Engineering a minibinder against a Bacteroidota N-acetyltransferase

A protein surface that mixes aromatic rings, acidic side chains and exposed backbone poses a chemical problem. A binder must cover the rings while compensating the polar groups for the water they lose. The site considered here, on an N-acetyltransferase family protein from Bacteroidota, is such a surface.

Target sequence: MIIRKAVPGDLIAINEIYNQAVLQGFCTAHLQPVDREYREQWFAGHPPEFFPVFVAETDMGVAGWISLSPYRQGRQAFAHVCEVSYYVHRDARRKGIGSSMMEYAIRIAPDYGFDVLIAILLDRNPASLALLEKNGFARWGAMPGIARIGQHSADHLYYGLKL

Starting binder sequence: HKKFESPEDEQFYRFRRFRRDLRIFMRDLLEYAKEEAEDPEERSEEVLDAAKEIMDELDEFGIRFFGRTD

Here is the predicted structure of the unmutated complex.
């Protein structure tokens, strides 16, 4: 397995993995799959020198990805804070890929000027919560019941790690 | 402060710090271009192009001199 910066050619795989999470439910706040144009505009907001996106590549192809995004961009008090988002292909789950990507992101975040990492997720995503806790993240906040997915409500959780 | 097993490890740590500081400077320059430039979209694109060239050269130096980038 290799972790490398994403390139435009990876966007099809990145978007397919993301849309698997959308269709599974409770893994993202999007309710419907997103299209190529959305993903292209999203990628333009992640210049690799400042807000990199990484892919985990195996012999079967791109198996997962993790992004470092600005937290409240334009607010100088938060310039050292990034949001991490990560997704693993459904056929590649439970093989340590999520942990490998998270460990990598934690290791390189200081090289990008980040020493606080935040993950924002729904409380009905136990696999992701377990991954965060395993990597030293703690629950810093919860907004109870504000996410509506179908007929269900979910908490919007903030997990954080100070480096 | 960090303990280093060799002078080469200390040199690599100092290089990583320099690269990080330059990256932060370029990111701050991008924010300046967005906020202050007469044509912020064009100036931001120029800063991004420069940042890519600079950071690529630093990464190549890291590989050539230390055999690694992180």
């Amino acid at each position: 397995m290799i972790i490398r910066k994403a390139v435009p050619g990876d966007l099809i795989a990145i978007n397919e993995i993301y849309n698997q999470a959308v269709l599974q439910g409770f893994c993202t706040a999007h309710l419907q799959p997103v299209d190529r144009e959305y993903r292209e505009q999203w990628f333009a907001g992640h210049p690799p020198e400042f807000f990199p996106v990484f892919v985990a590549e195996t012999d079967m192809g791109v198996a997962g990805w993790i992004s470092l995004s600005p937290y409240r961009q334009g607010r100088q008090a938060f310039a050292h804070v990034c949001e991490v988002s990560y997704y693993v292909h459904r056929d590649a789950r439970r093989k340590g890929i999520g942990s490998s990507m998270m460990e990598y992101a934690i290791r390189i975040a200081p090289d990008y000027g980040f020493d606080v990492l935040i993950a924002i997720l729904l409380d009905r995503n136990p696999a992701s919560l377990a991954l965060l806790e395993k990597n030293g993240f703690a629950r810093w906040g919860a907004m109870p019941g504000i996410a509506r997915i179908g007929q269900h409500s979910a908490d919007h959780l903030y997990y954080g790690l100070k480096l | 402060h960090k303990k280093f097993e060799s002078p080469e490890d200390e040199q690599f740590y100092r290089f990583r710090r320099f690269r990080r500081d330059l990256r932060i400077f370029m990111r701050d320059l991008l924010e300046y271009a967005k906020e202050e430039a007469e044509d912020p979209e064009e100036r931001s694109e120029e800063v991004l192009d420069a940042a890519k060239e600079i950071m690529d050269e630093l990464d190549e130096f890291g590989i050539r001199f230390f055999g690694r980038t992180d």

The structures are predicted, and each change in binding reflects how a model rates the interface, with nothing measured.

At the start, the binder's first helix supplies R16 and R19, which form salt bridges with target D111, and R20, which rests on target P110 and D111. Binder R23 hydrogen-bonds to the target backbone at E49 and D111, and binder R27 does so at A79 and Y112. Side chains from the first and second helices surround F50, in a target loop. Every mutation is in the binder, and each variant is compared with its parent, the best design so far.

1. With R16→K, R27→L and K34→S, the variant ranks far worse. The model cannot place it confidently on the target. Leucine cannot reproduce the hydrogen bonds from R27 to the target backbone, a plausible cause, although shortening the partner of target D111 at position 16 may also matter.

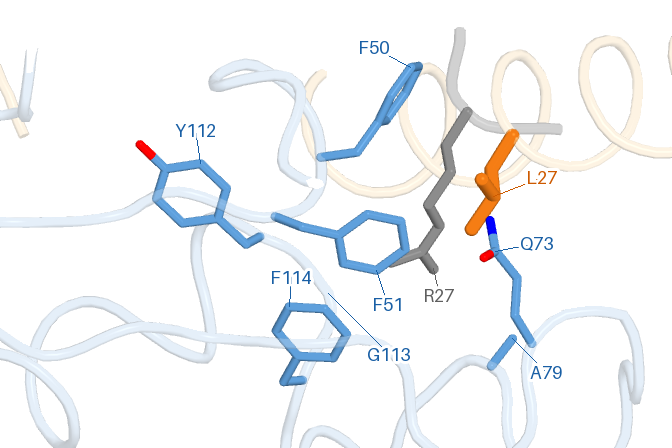
R27→L near target F50, A79 and Y112, with the old side chain gray, the new one orange and target residues blue. Only one of the repeated predictions is pictured each time, with dashes for its possible hydrogen bonds; the text goes by what most predictions agree on, which may be fewer bonds.

2. Combining R16→F and R20→N makes the modelled interaction much weaker. No reliable binding arrangement emerges. Phenylalanine cannot form a salt bridge with target D111, and asparagine may be too short to cover target P110, but the two effects cannot be separated.

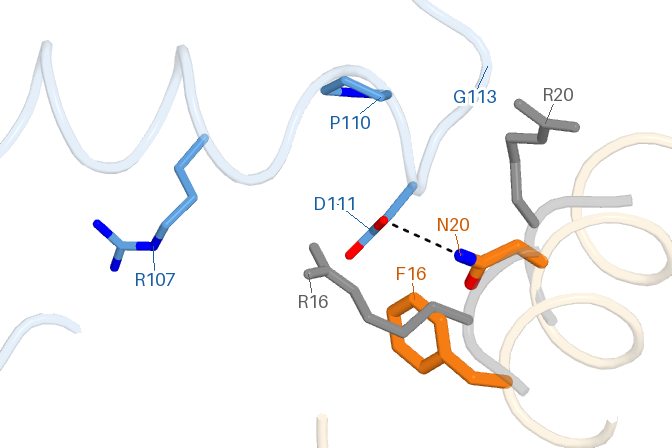
R20→N and R16→F beside target R107, P110, D111 and G113.

3. The variant carrying D9→E, M26→L and E31→F ranks better and becomes the parent. L26 lies against target F50 as methionine did, while E9 and F31 make no persistent contact. Leucine may offer the ring a less flexible partner, but the contacts do not single out a cause. The gain comes despite the loss of a hydrogen bond from binder D70 to target Y104.

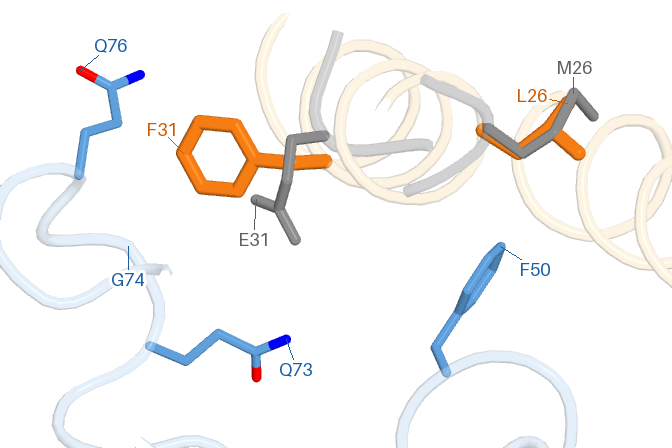
E31→F and M26→L with target F50, Q73, G74 and Q76.

4. R20→K, R23→Y and L48→F give a variant that is far inferior by the score. Its placement is uncertain. In the parent, R23 bonds to the target backbone while lying across target E49, F50 and Y112, a double role that a rigid tyrosine probably cannot fill. The mutations at 20 and at 48, which faces target P47 and F50 from the second helix, may add to the damage.

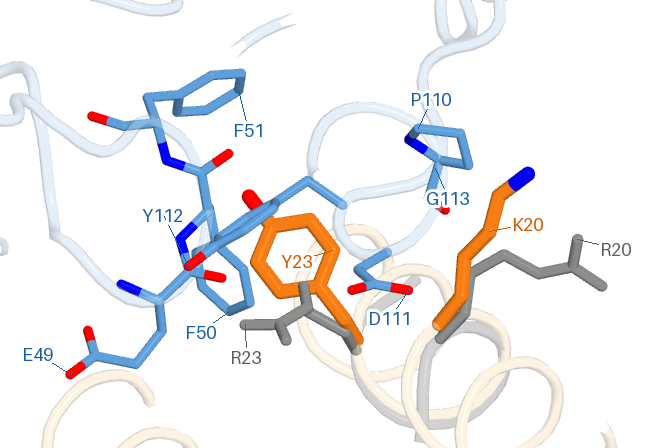
R23→Y and R20→K, overlaid on the parent's pose, near target E49, F50, P110 and D111.

5. The modelled interaction weakens sharply with L26→V, R27→S and F31→L. No dependable complex is predicted. Both L26 and R27 touch target F50 in the parent, so smaller residues may leave the ring uncovered. Serine is also unlikely to reach the backbone groups that arginine engages.

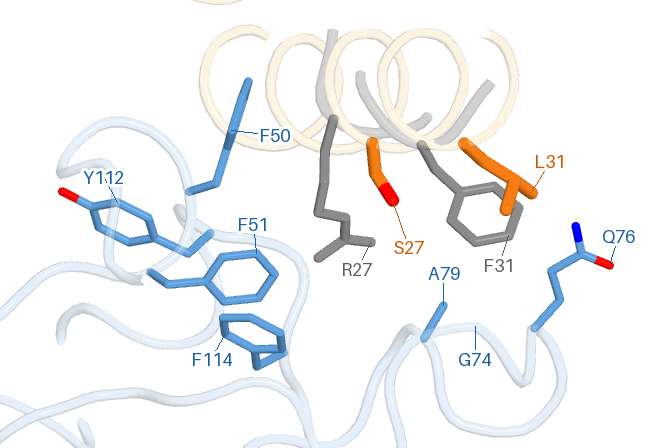
R27→S and F31→L, superimposed on the parent's pose, with target F50, F51, A79 and Y112.

6. After L26→M, L48→P and D70→E, the design ranks worse. M26 still meets target F50, but proline, which tends to disturb helices, loses the contacts of L48 with target P47 and F50. Binder V47 now touches F50 instead. At the binder's tail, E70 brings a negative charge near target D111, and the R19 salt bridge disappears. Both packing and charge may contribute.

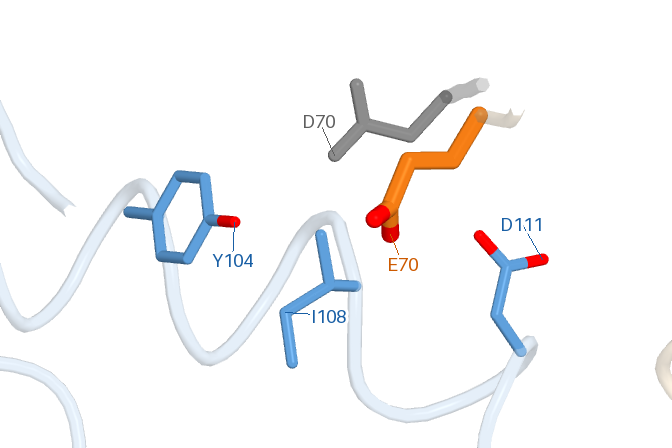
D70→E beside target Y104, I108 and D111.

7. Introducing R20→H, R27→K and K52→I leaves the design far below the parent in rank. The model finds no convincing fit. Lysine preserves the charge at 27 but lacks arginine's flat guanidinium group, which can bridge several acceptors. Charge alone may be insufficient, though the replacement of R20 could equally be responsible.

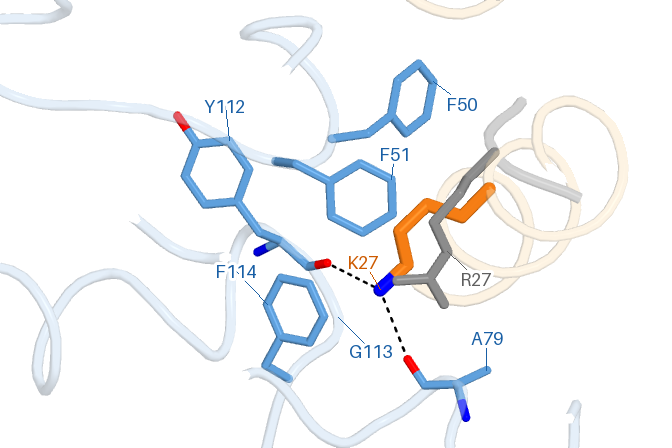
R27→K among target F50, F51, A79 and Y112.

8. With R14→Y, L22→V and L30→Y, the modelled interaction gets stronger, and all three mutations are carried forward. L30 touched only target F50, whereas Y30 also reaches target P47. Aromatic rings pack well against proline, making this an attractive explanation, although positions 14 and 22 could act indirectly without touching the target. Binder A51 also gains contact with target E49, and binder D70 pairs with target R107.

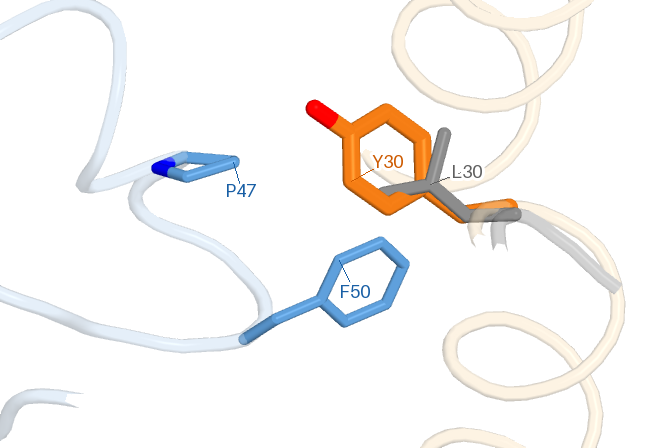
L30→Y next to target P47 and F50.

9. The pair R20→H and K52→L ranks far worse. The binder has no well-defined position on the target. K52 only grazes target E49 in the parent, whereas R20 covers target P110, D111 and G113. Suspicion therefore falls mainly on histidine, which is shorter than arginine and mostly uncharged.

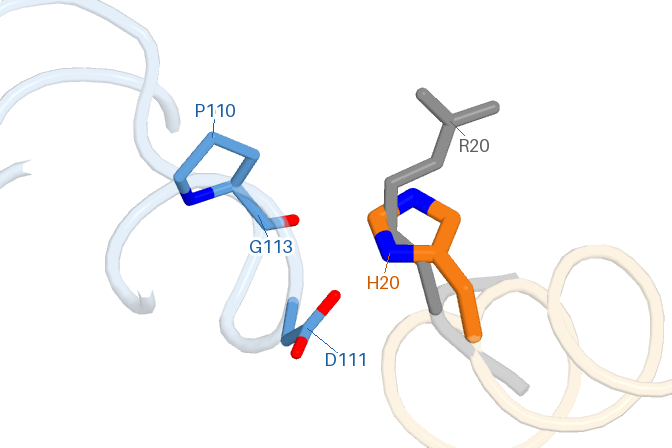
R20→H with target P110, D111 and G113.

10. I24→V together with R27→E greatly weakens the modelled interaction. The predicted arrangement is unreliable. Glutamate cannot donate hydrogen bonds to the backbone carbonyls of target A79 and Y112, and its charge may suit this acidic site poorly. Valine also offers less bulk where I24 meets target G113.

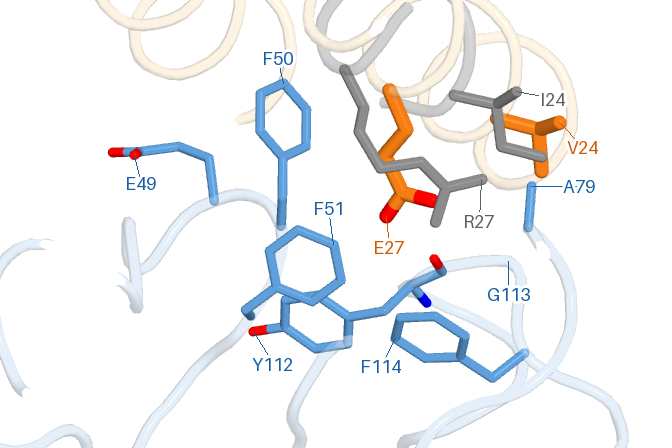
R27→E and I24→V near target F50, A79, Y112 and G113.

11. The combination L26→V, F31→N and M55→Y is much inferior by the score. In the current parent, F31 lies against target F51 and Q73, but N31 merely brushes Q73. V26 still touches target F50, and Y55 reaches that ring as well as target E49. Meanwhile, binder A51 loses contact with F50 and binder R23 stops packing against E49, suggesting that the larger tyrosine may displace its neighbours.

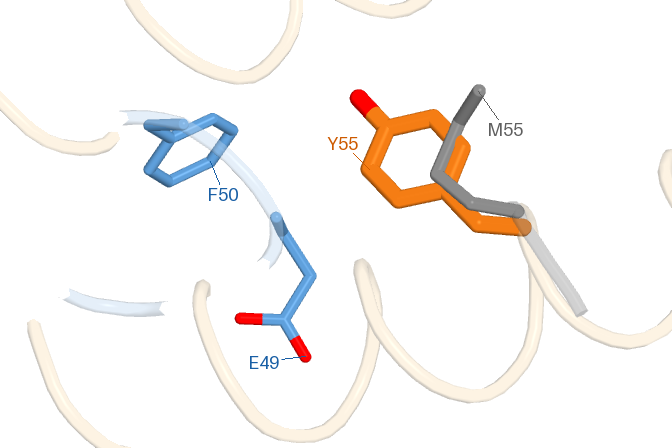
M55→Y beside target E49 and F50.

12. A variant with R16→N, I24→E and D70→K ranks much worse. N16 loses the salt bridge to target D111, and K70 forms one there in place of the tail's pairing with target R107. E24 stays against target G113, where a carboxylate probably pays a penalty for shedding water. The new bridge evidently does not offset the other changes.

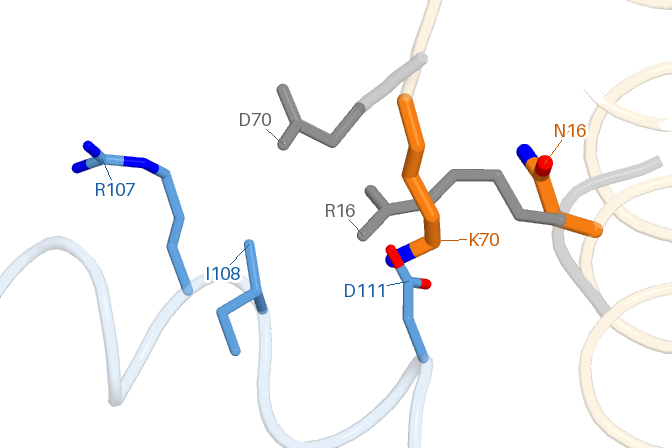
D70→K and R16→N with target R107, I108 and D111.

13. R43→S and E46→L produce a variant superior by the score, which becomes the parent. Neither of these second-helix positions makes steady contact with the target before or after mutation, and the bridge from binder D70 to target R107 is lost. The contacts do not explain the improvement.

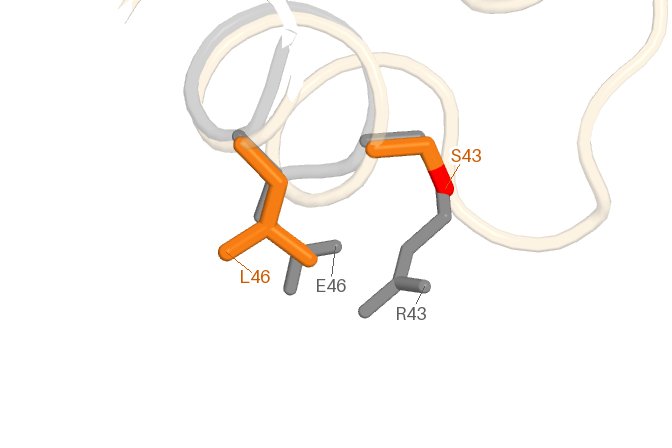
R43→S and E46→L, with no target residue close enough to draw.

14. With R23→Y, L26→M and T69→K, the modelled interaction becomes far weaker. The model cannot settle on a placement. In this parent, R23 adds a salt bridge with target E49 to its backbone hydrogen bonds. Its loss is the likeliest cause, since methionine at 26 was accommodated earlier and T69 has no lasting target contact.

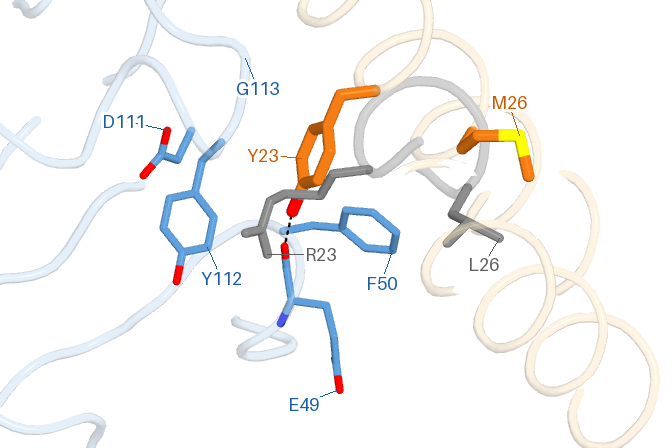
R23→Y and L26→M near target E49, F50, D111 and Y112.

15. The mutations R27→F, F31→M and M55→I lower the ranking steeply. F27 retains contact with target F50 and F51 but makes no hydrogen bonds to the backbone, suggesting that packing alone is inadequate here. Other losses may contribute: M31 keeps target Q73 but not F51, and although I55 still touches target E49, the bridge from binder R23 to that residue disappears.

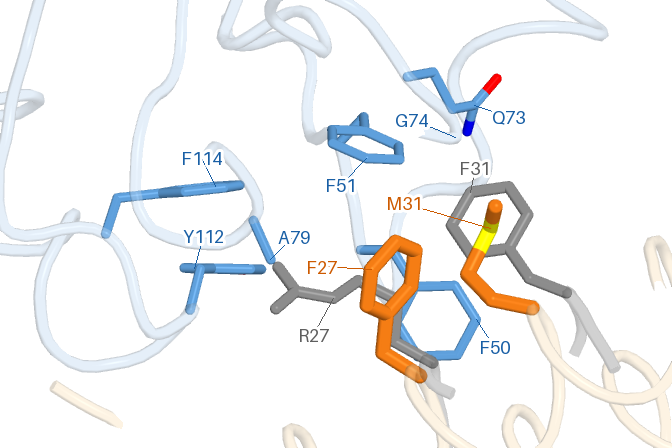
R27→F and F31→M among target F50, F51, Q73, A79 and Y112.

16. P7→K, R19→M and E57→A make the modelled interaction weaker. Positions 7 and 57 have no steady target contact in either design. Methionine gives up the salt bridge from R19 to target D111 and gains nothing in return, which is the simplest explanation.

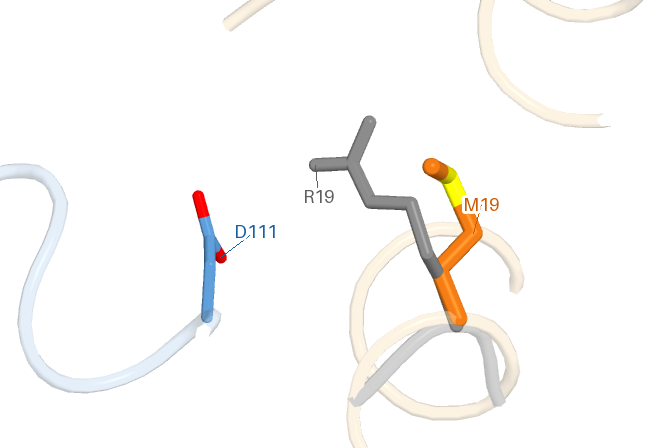
R19→M beside target D111.

17. The double mutation R16→F and R23→F ranks far worse. No trustworthy complex results. Phenylalanine can replace neither the salt bridges to target D111 and E49 nor the hydrogen bonds of R23, so the loss of these polar contacts probably accounts for the decline.

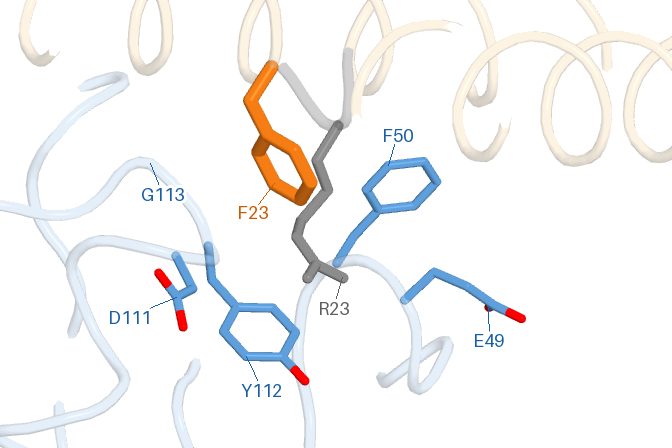
R23→F with target E49, F50, D111 and Y112.

The best design is variant 13, which ranks far better than the start and has a confidently predicted interface. It carries D9→E, R14→Y, L22→V, M26→L, L30→Y, E31→F, R43→S and E46→L.

Final binder sequence: HKKFESPEEEQFYYFRRFRRDVRIFLRDLYFYAKEEAEDPEESSELVLDAAKEIMDELDEFGIRFFGRTD

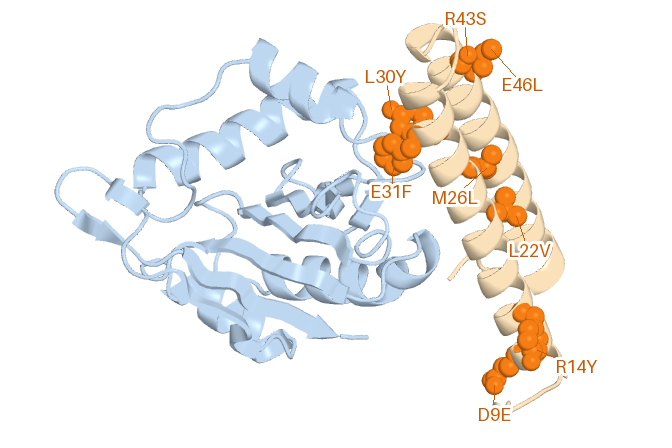
The final complex, with the target pale blue, the binder pale orange and side chains that differ from the start as orange spheres.

The predictions favor a binder that presents a row of arginines along one helix. R16 and R19 pair with target D111, R20 covers the surface around target P110, and R23 and R27 combine packing with hydrogen bonds to the target backbone. Every variant that replaces one of them ranks lower, although none tests such a replacement alone.

Beside this row, the predictions favor hydrophobic and aromatic side chains: I24 against target G113, L26, Y30, L48 and A51 around target F50, F31 against target F51 and Q73, and M55 along target E49. They argue against trading the arginines for rings, shorter residues or even lysine. More tentatively, they disfavor an acid at binder position 24, valine at 26, proline at 48 and a bulky ring at 55.